An arginine on one of the target's helices marks the site, where it meets the first loop of the starting nanobody alongside a nearby target histidine. The target is a DNA-binding MarR family transcriptional regulator from Saccharopolyspora. All structures and binding effects described here come from computation, not from experiment.

Target sequence: MTGAAAEKRRAPDSSAETTPSPTDLLAQLTQVSRQADRHLESVLAEFGLHTWEYDVLAALRHDGEPYEMCPGTIGGRLGVSNSAMTNRITRLEKSGLVGRHLSPTNRRIVIIRLTDTGLDLVDRALSAHHEAARHVLDRIPAEDAASLGHLLGELGTALDAS

Starting nanobody: QVQLVESGGGLVQAGDSLRVSCAGSGFNFGIVDMGWFRQAPGKEREFVASIRPSGNADYADSVRGRFTISRDNAESMMYLQMNSLKPEDTAVYYCAAKKYFFLDLSLPYYYNYWGQGTQVTVSS

In silico complex, binder last:
């Protein structure tokens, strides 16, 4: 709604014809990001996974063997509250995709680890995600995809400084 | 503001050891992937090592077995222990941190934040 809100009228400027307005550019980014999210959701549905399940499993997989992480770190990386993360972990455990273990060096610390089933599932989902992403990006010249990656990094840094 | 500050570079002889350090501030150090990169004169910046919050690490083939990356999340410090140094290790060494996850740790343009670099010079 706010992205569609009327702004004060802006007269065209010939020197600015190739430069989108800041609000339009960020609105476009938001809309494209949502489109990418829906595309990923459709890919993950073939594996019976919601995006939030995939995000947790992928975070564990990304860490490398033995594919484990404490809940606070998972939540921090995913931007998820502690209570939401606890709930998500419980549901993934019931599905047999992760297990809970006590840290061998501190029995008060719970560690979350992929099960063999969870690892197999996330590896197949990661492969499908990569293939789907490659198919989309094959329509874009490689140099343009590289430029896009660079610009997204710069934008992320600029947003952090705000 | 995010800051990464390297220290510990210097001039050493071939076969010597040296440890460089990176102090991080202005971000949640304990949850980010971090890395060391290096750039020799006239060459492109290249991957040296990366490390995840857990301490799991990856190395470029040219340094595997000689270099060890480590981190102290409580002190917001990352280290690179360089043993058996060779003249070809001469470079400016850069500390880097990623904001975004699930991206290739060996590619420099996926890192959002960079230090100013510390010079390591290995004489024959």
């Amino acid at each position: 709604m706010t992205g569609a809100a009327a702004e004060k009228r802006r007269a065209p400027d010939s020197s600015a014809e190739t430069t989108p307005s800041p609000t339009d550019l960020l609105a476009q980014l938001t809309q494209v990001s949502r489109q990418a999210d829906r595309h990923l959701e459709s890919v993950l549905a073939e594996f019976g996974l919601h995006t939030w399940e995939y995000d947790v499993l992928a975070a564990l997989r990304h860490d490398g063997e033995p594919y484990e992480m404490c809940p606070g770190t998972i939540g921090g990386r995913l931007g998820v509250s502690n209570s939401a993360m606890t709930n998500r972990i419980t549901r993934l455990e019931k599905s047999g995709l992760v297990g809970r273990h006590l840290s061998p060096t501190n029995r008060r610390i719970v560690i979350i680890r992929l099960t063999d089933t969870g690892l197999d599932l996330v590896d197949r989902a990661l492969s499908a995600h990569h293939e789907a992403a490659r198919h989309v990006l094959d329509r874009i010249p490689a140099e343009d995809a590289a430029s896009l990656g660079h610009l997204l990094g710069e934008l992320g840094t600029a947003l952090d400084a705000s | 503001q995010v800051q990464l500050v390297e220290s510990g570079g210097g001039l050493v002889q071939a076969g010597d050891s040296l440890r460089v350090s990176c102090a991080g501030s202005g971000f949640n150090f304990g949850i980010v992937d971090m890395g060391w990169f290096r750039q020799a004169p006239g060459k492109e910046r290249e991957f040296v090592a990366s490390i995840r919050p857990s301490g799991n690490a990856d190395y470029a083939d040219s340094v595997r077995g000689r270099f060890t990356i480590s981190r102290d999340n409580a002190e917001s410090m990352m280290y690179l222990q360089m043993n058996s140094l060779k003249p070809e290790d001469t470079a400016v060494y850069y500390c880097a941190a990623k904001k975004y996850f699930f991206l290739d740790l060996s590619l420099p343009y996926y890192y959002n934040y960079w230090g100013q670099g510390t010079q390591v010079t290995v004489s024959s």

Nanobody numbering is sequential. Each candidate modifies the incumbent, the best design so far. Changes always name binder residues, and the partners they touch belong to the target.

The first candidate is S54Y/F101R. In CDR2, S54 hydrogen-bonds to target D63, while F101 in CDR3 rests against target R77. Predicted binding is much weaker. Y54 gives up D63 for M69 and the backbone of C70, and R101 finds no lasting partner. The lost serine bond and a positive charge near R77 may both contribute.

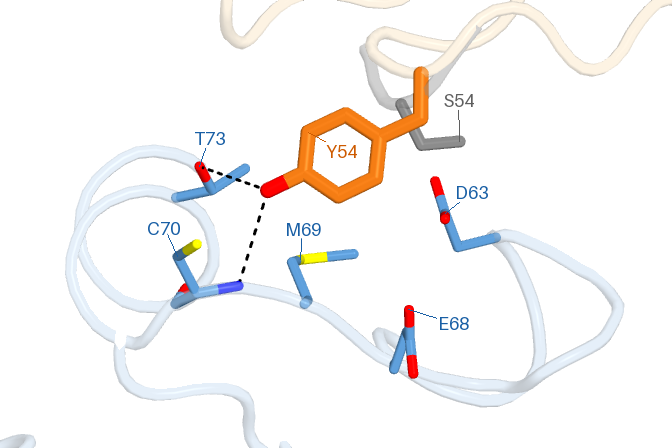
S54Y is shown with the old side chain in gray, the new one in orange, and target residues including D63, M69 and C70 in blue. These views use one predicted model apiece and draw its polar contacts as dashes; the discussion ignores those that don't recur across predictions.

R52Y/L105R replaces an arginine that bonds to the target's H62 backbone and lies against D63, together with a leucine that grazes H62. It comes out behind in the prediction. Y52 keeps the backbone bond and R105 stays peripheral, but binder I31 and D33 lose their hydrogen bonds to R77 and H62, suggesting that CDR1 is disturbed.

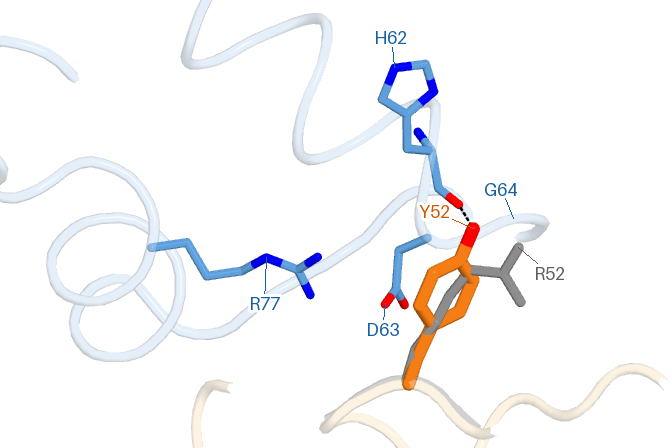
R52Y is shown beside target H62, D63 and R77.

R52E/K99D reverses the charges of R52, which sits by target H62 and D63, and K99, which forms a salt bridge with target D160. This candidate falls far behind, and the prediction cannot place it reliably. The new carboxylates are plausibly repelled by D63 and D160.

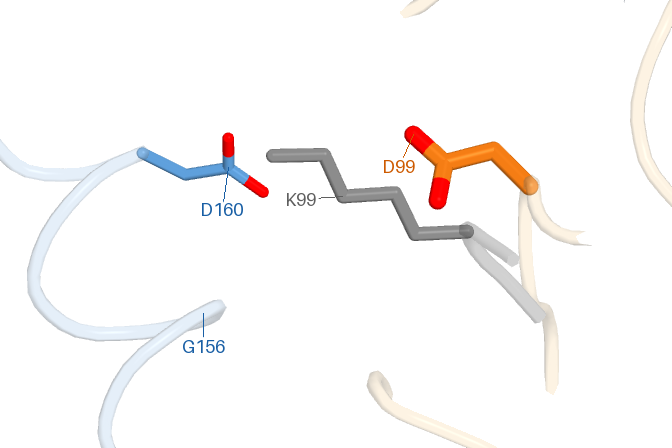
K99D, overlaid on the earlier design's pose, is shown near target G156 and D160.

F101L/L105Y alters two CDR3 residues, the ring against target R77 and the leucine at the edge of H62. Predicted binding is stronger, and this becomes the incumbent. L101 brushes A59, R77 and L78, Y105 has no stable contact, and binder R52 moves its backbone partner from H62 to D63. These contacts do not clearly explain the gain.

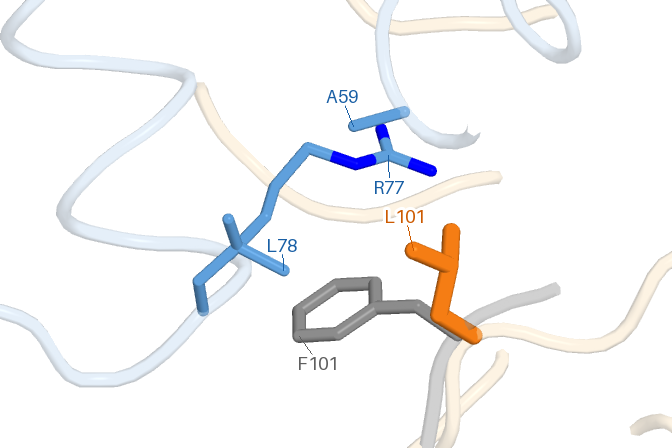
F101L is shown among target A59, R77 and L78.

L103W/Y109F also falls in CDR3, where L103 leans on target H62 and Y109 on G149. The candidate comes out ahead in the prediction, so both changes join F101L/L105Y in the incumbent. W103 spans A58, R61, H62 and L126, while F109 still covers G149. The broad indole probably buries more helical surface, although its effect is not separated from that of Y109F.

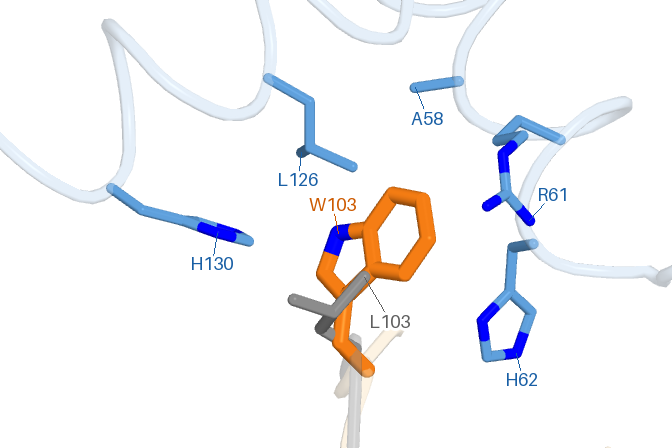
L103W is shown with target A58, R61, H62 and L126.

D33P/Y113L replaces the CDR1 aspartate that bonds to target H62 and pairs with R77, and a CDR3 tyrosine bonded to D160. The result is far weaker predicted binding. The pose shifts, P33 merely rests against R77, and L113 has no steady partner. Neither new side chain can form the old polar bonds, which likely loosens the hold.

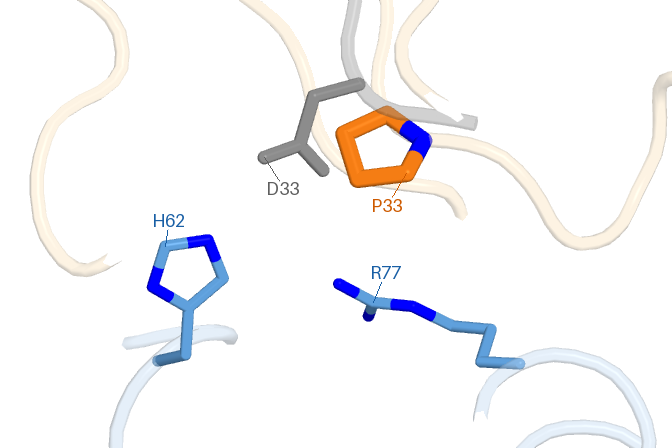
D33P is shown beside target H62 and R77.

In N56H/Y100Q, the original CDR2 asparagine hydrogen-bonds to the target backbone at D63, G64 and E65, and the CDR3 tyrosine skims L152, G153 and G156. The prediction puts the pair far behind the incumbent. H56 touches G64 but bonds only to E65, and Q100 makes no persistent contact. A ring likely fits this backbone less well than the compact amide.

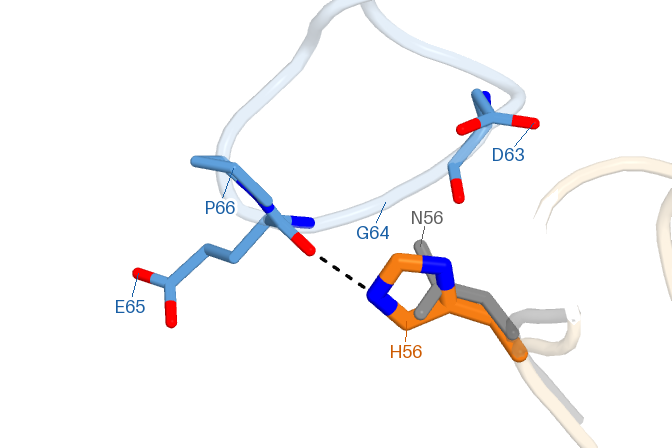
N56H is shown along the target segment from D63 to P66.

K99Y/W103L exchanges the lysine that touches target G156 and pairs with D160, and the tryptophan that spans A58, R61, H62 and L126. Predicted binding weakens sharply. Y99 only brushes D160, and L103 only grazes H62. Losing a salt bridge and a broad buried surface together probably accounts for the drop.

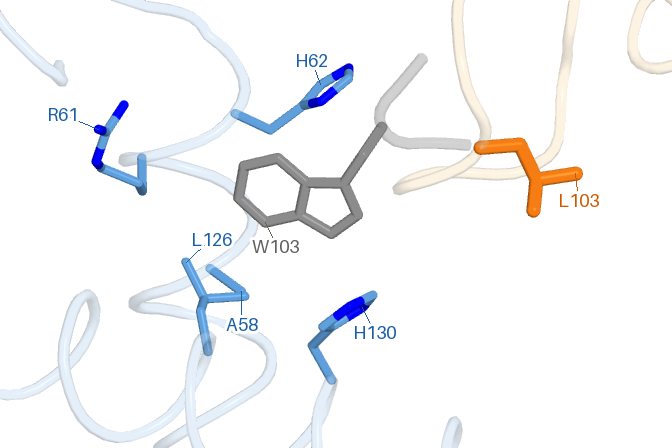
W103L is shown with target A58, R61, H62 and L126.

I31L/Y100Q changes the CDR1 isoleucine lying on target T73, G76 and R77, along with the tyrosine near L152, G153 and G156. This candidate trails in the prediction. L31 preserves the old contacts, including the backbone bond to R77, whereas Q100 disengages and binder K99 leaves G156. The tyrosine may help position CDR3, though a poorer fit of leucine is also possible.

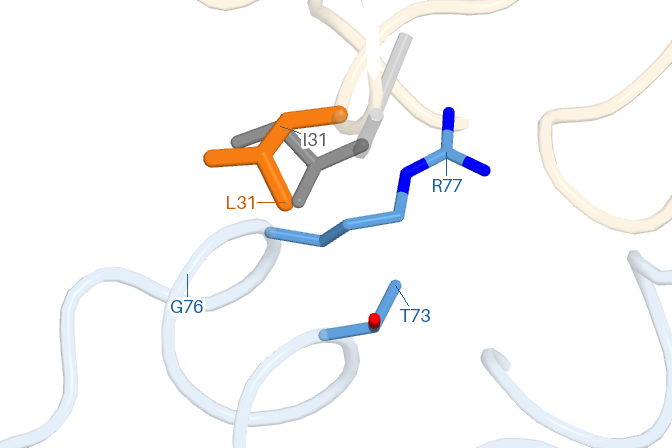
I31L is shown against target T73, G76 and R77.

N56F/Y100W replaces the asparagine bonded to the target's D63–E65 backbone and the same lightly touching tyrosine. Predicted binding is much weaker. F56 rests on G64 without hydrogen bonds, W100 finds no lasting partner, and binder R52 loses its bond to D63. A nonpolar ring presumably leaves this polar backbone unsatisfied.

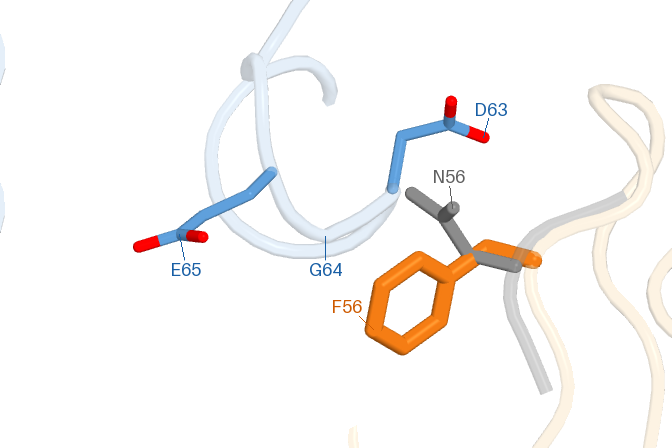
N56F is shown beside target D63, G64 and E65.

D33K/F109R puts positive charges in place of the aspartate that engages target H62 and R77 and the phenylalanine over G149. It lands far behind in the prediction, with no dependable binding geometry. K33 would plausibly repel R77, and arginine may be a poor substitute for a flat ring against glycine.

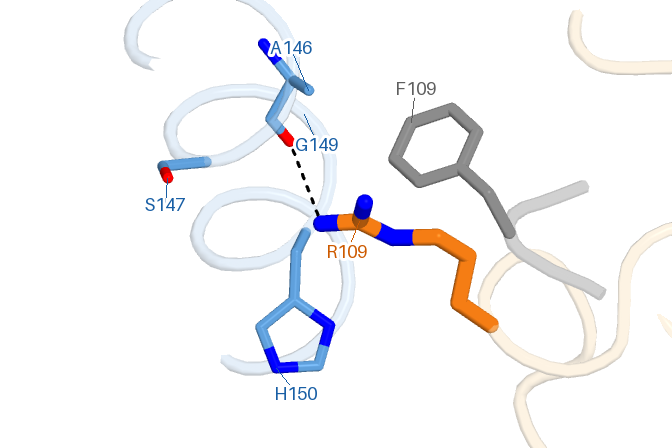
F109R is shown near target A146, G149 and H150.

P53L/Y100N alters a CDR2 proline resting on target T73 and R77, plus the tyrosine that skims L152, G153 and G156. Weaker binding is predicted. The backbones of L53 and N100 bond to D63 and R77 respectively, but binder K99 loses its salt bridge with D160. The loops appear to rearrange, with the new bonds failing to offset the losses.

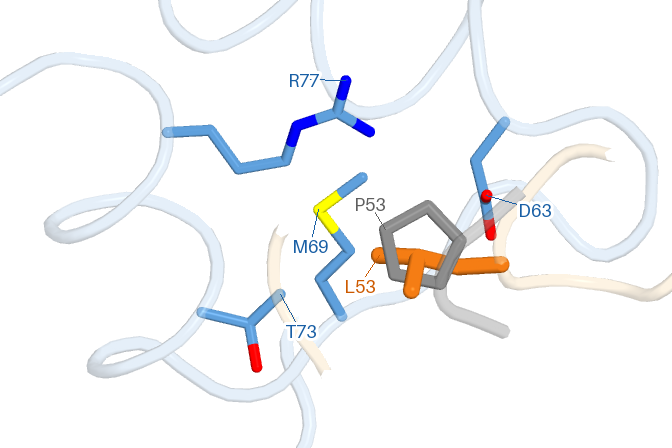
P53L is shown among target D63, M69, T73 and R77.

D33S/R52F changes the aspartate bonded to target H62 and R77 and the arginine bonded to the backbone of H62 and D63. The pair comes out far behind in the prediction. S33 scarcely reaches R77, and F52 lies on H62 and D63 without bonding to them. Surface contact alone seems insufficient at this polar patch.

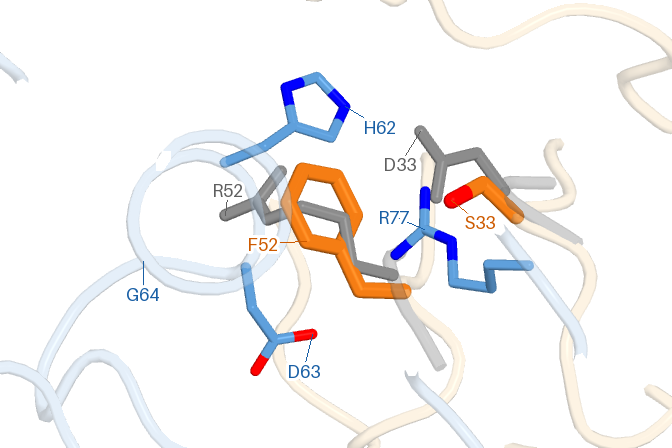
R52F and D33S are shown with target H62, D63, G64 and R77.

V32S/N56R replaces a CDR1 valine at the fringe of target R77 and the asparagine that follows the D63–E65 backbone. Predicted binding is far weaker. S32 has no stable contact, R56 only skims that segment, and binder R52 loses its D63 bond. Arginine is probably too long to reproduce the asparagine's bonds, despite the acidic neighbours.

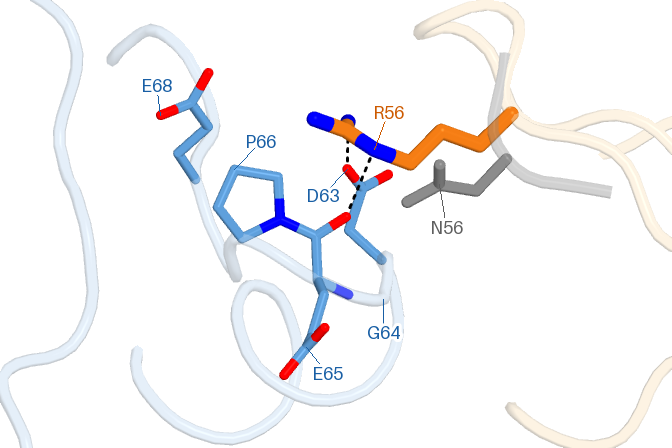
N56R is shown near target D63, G64 and E65.

S54H/K99N changes the serine bonded to target D63 and the lysine that meets G156 and D160. The prediction places it far behind. H54 turns to M69 and the E68 backbone, while N99 has no steady partner. Giving up links to two target aspartates is the likely cost.

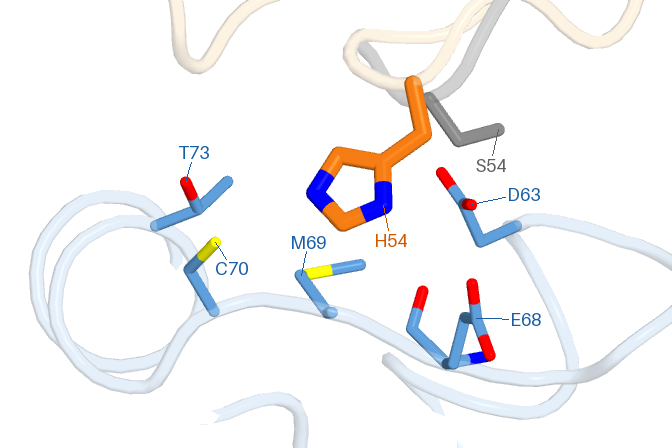
S54H is shown with target D63, E68 and M69.

S54H/F109D replaces that same serine at target D63, this time with the phenylalanine on G149. Predicted binding is again much weaker. H54 lies against D63 and M69 without a hydrogen bond, D109 touches H150, and binder W103 loses R61 and L126. Both the missing bond and the disturbed CDR3 packing may matter.

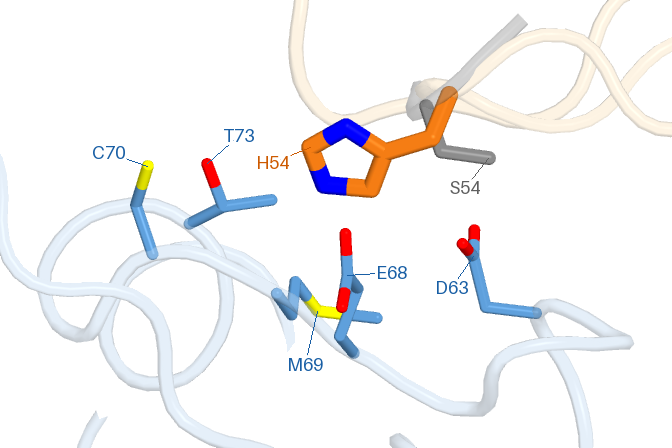
S54H is shown near target D63, M69 and T73.

The best design overall is F101L/L103W/L105Y/Y109F, with a confidently modelled interface and much stronger predicted binding than the start.

Final nanobody: QVQLVESGGGLVQAGDSLRVSCAGSGFNFGIVDMGWFRQAPGKEREFVASIRPSGNADYADSVRGRFTISRDNAESMMYLQMNSLKPEDTAVYYCAAKKYLFWDYSLPFYYNYWGQGTQVTVSS

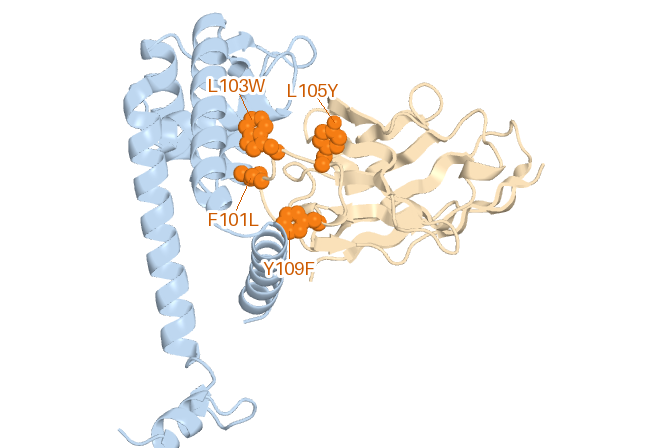
The final complex is shown with the target in pale blue, the binder in pale orange, and side chains that differ from the start as orange spheres.

The predictions favor a binder that combines precise polar contacts with hydrophobic CDR3 packing. In CDR1, that means I31 against target T73, G76 and R77, and an acidic D33 for H62 and R77. In CDR2, they favor R52 and a compact N56 bonding to the target backbone from H62 to E65, P53 against T73 and R77, and a small S54 hydroxyl for D63. In CDR3, they favor a basic K99 and a hydrogen-bonding Y113 at target D160, a retained Y100, leucine at 101 beside R77, a broad W103 across A58, R61, H62 and L126, and an uncharged ring at 109 over G149.

The predictions disfavor charge reversals at binder positions 33, 52 and 99, bulky replacements at 54 and 56, and charges at 101 or 109. Because every candidate carries two changes, these preferences for individual positions remain inferences.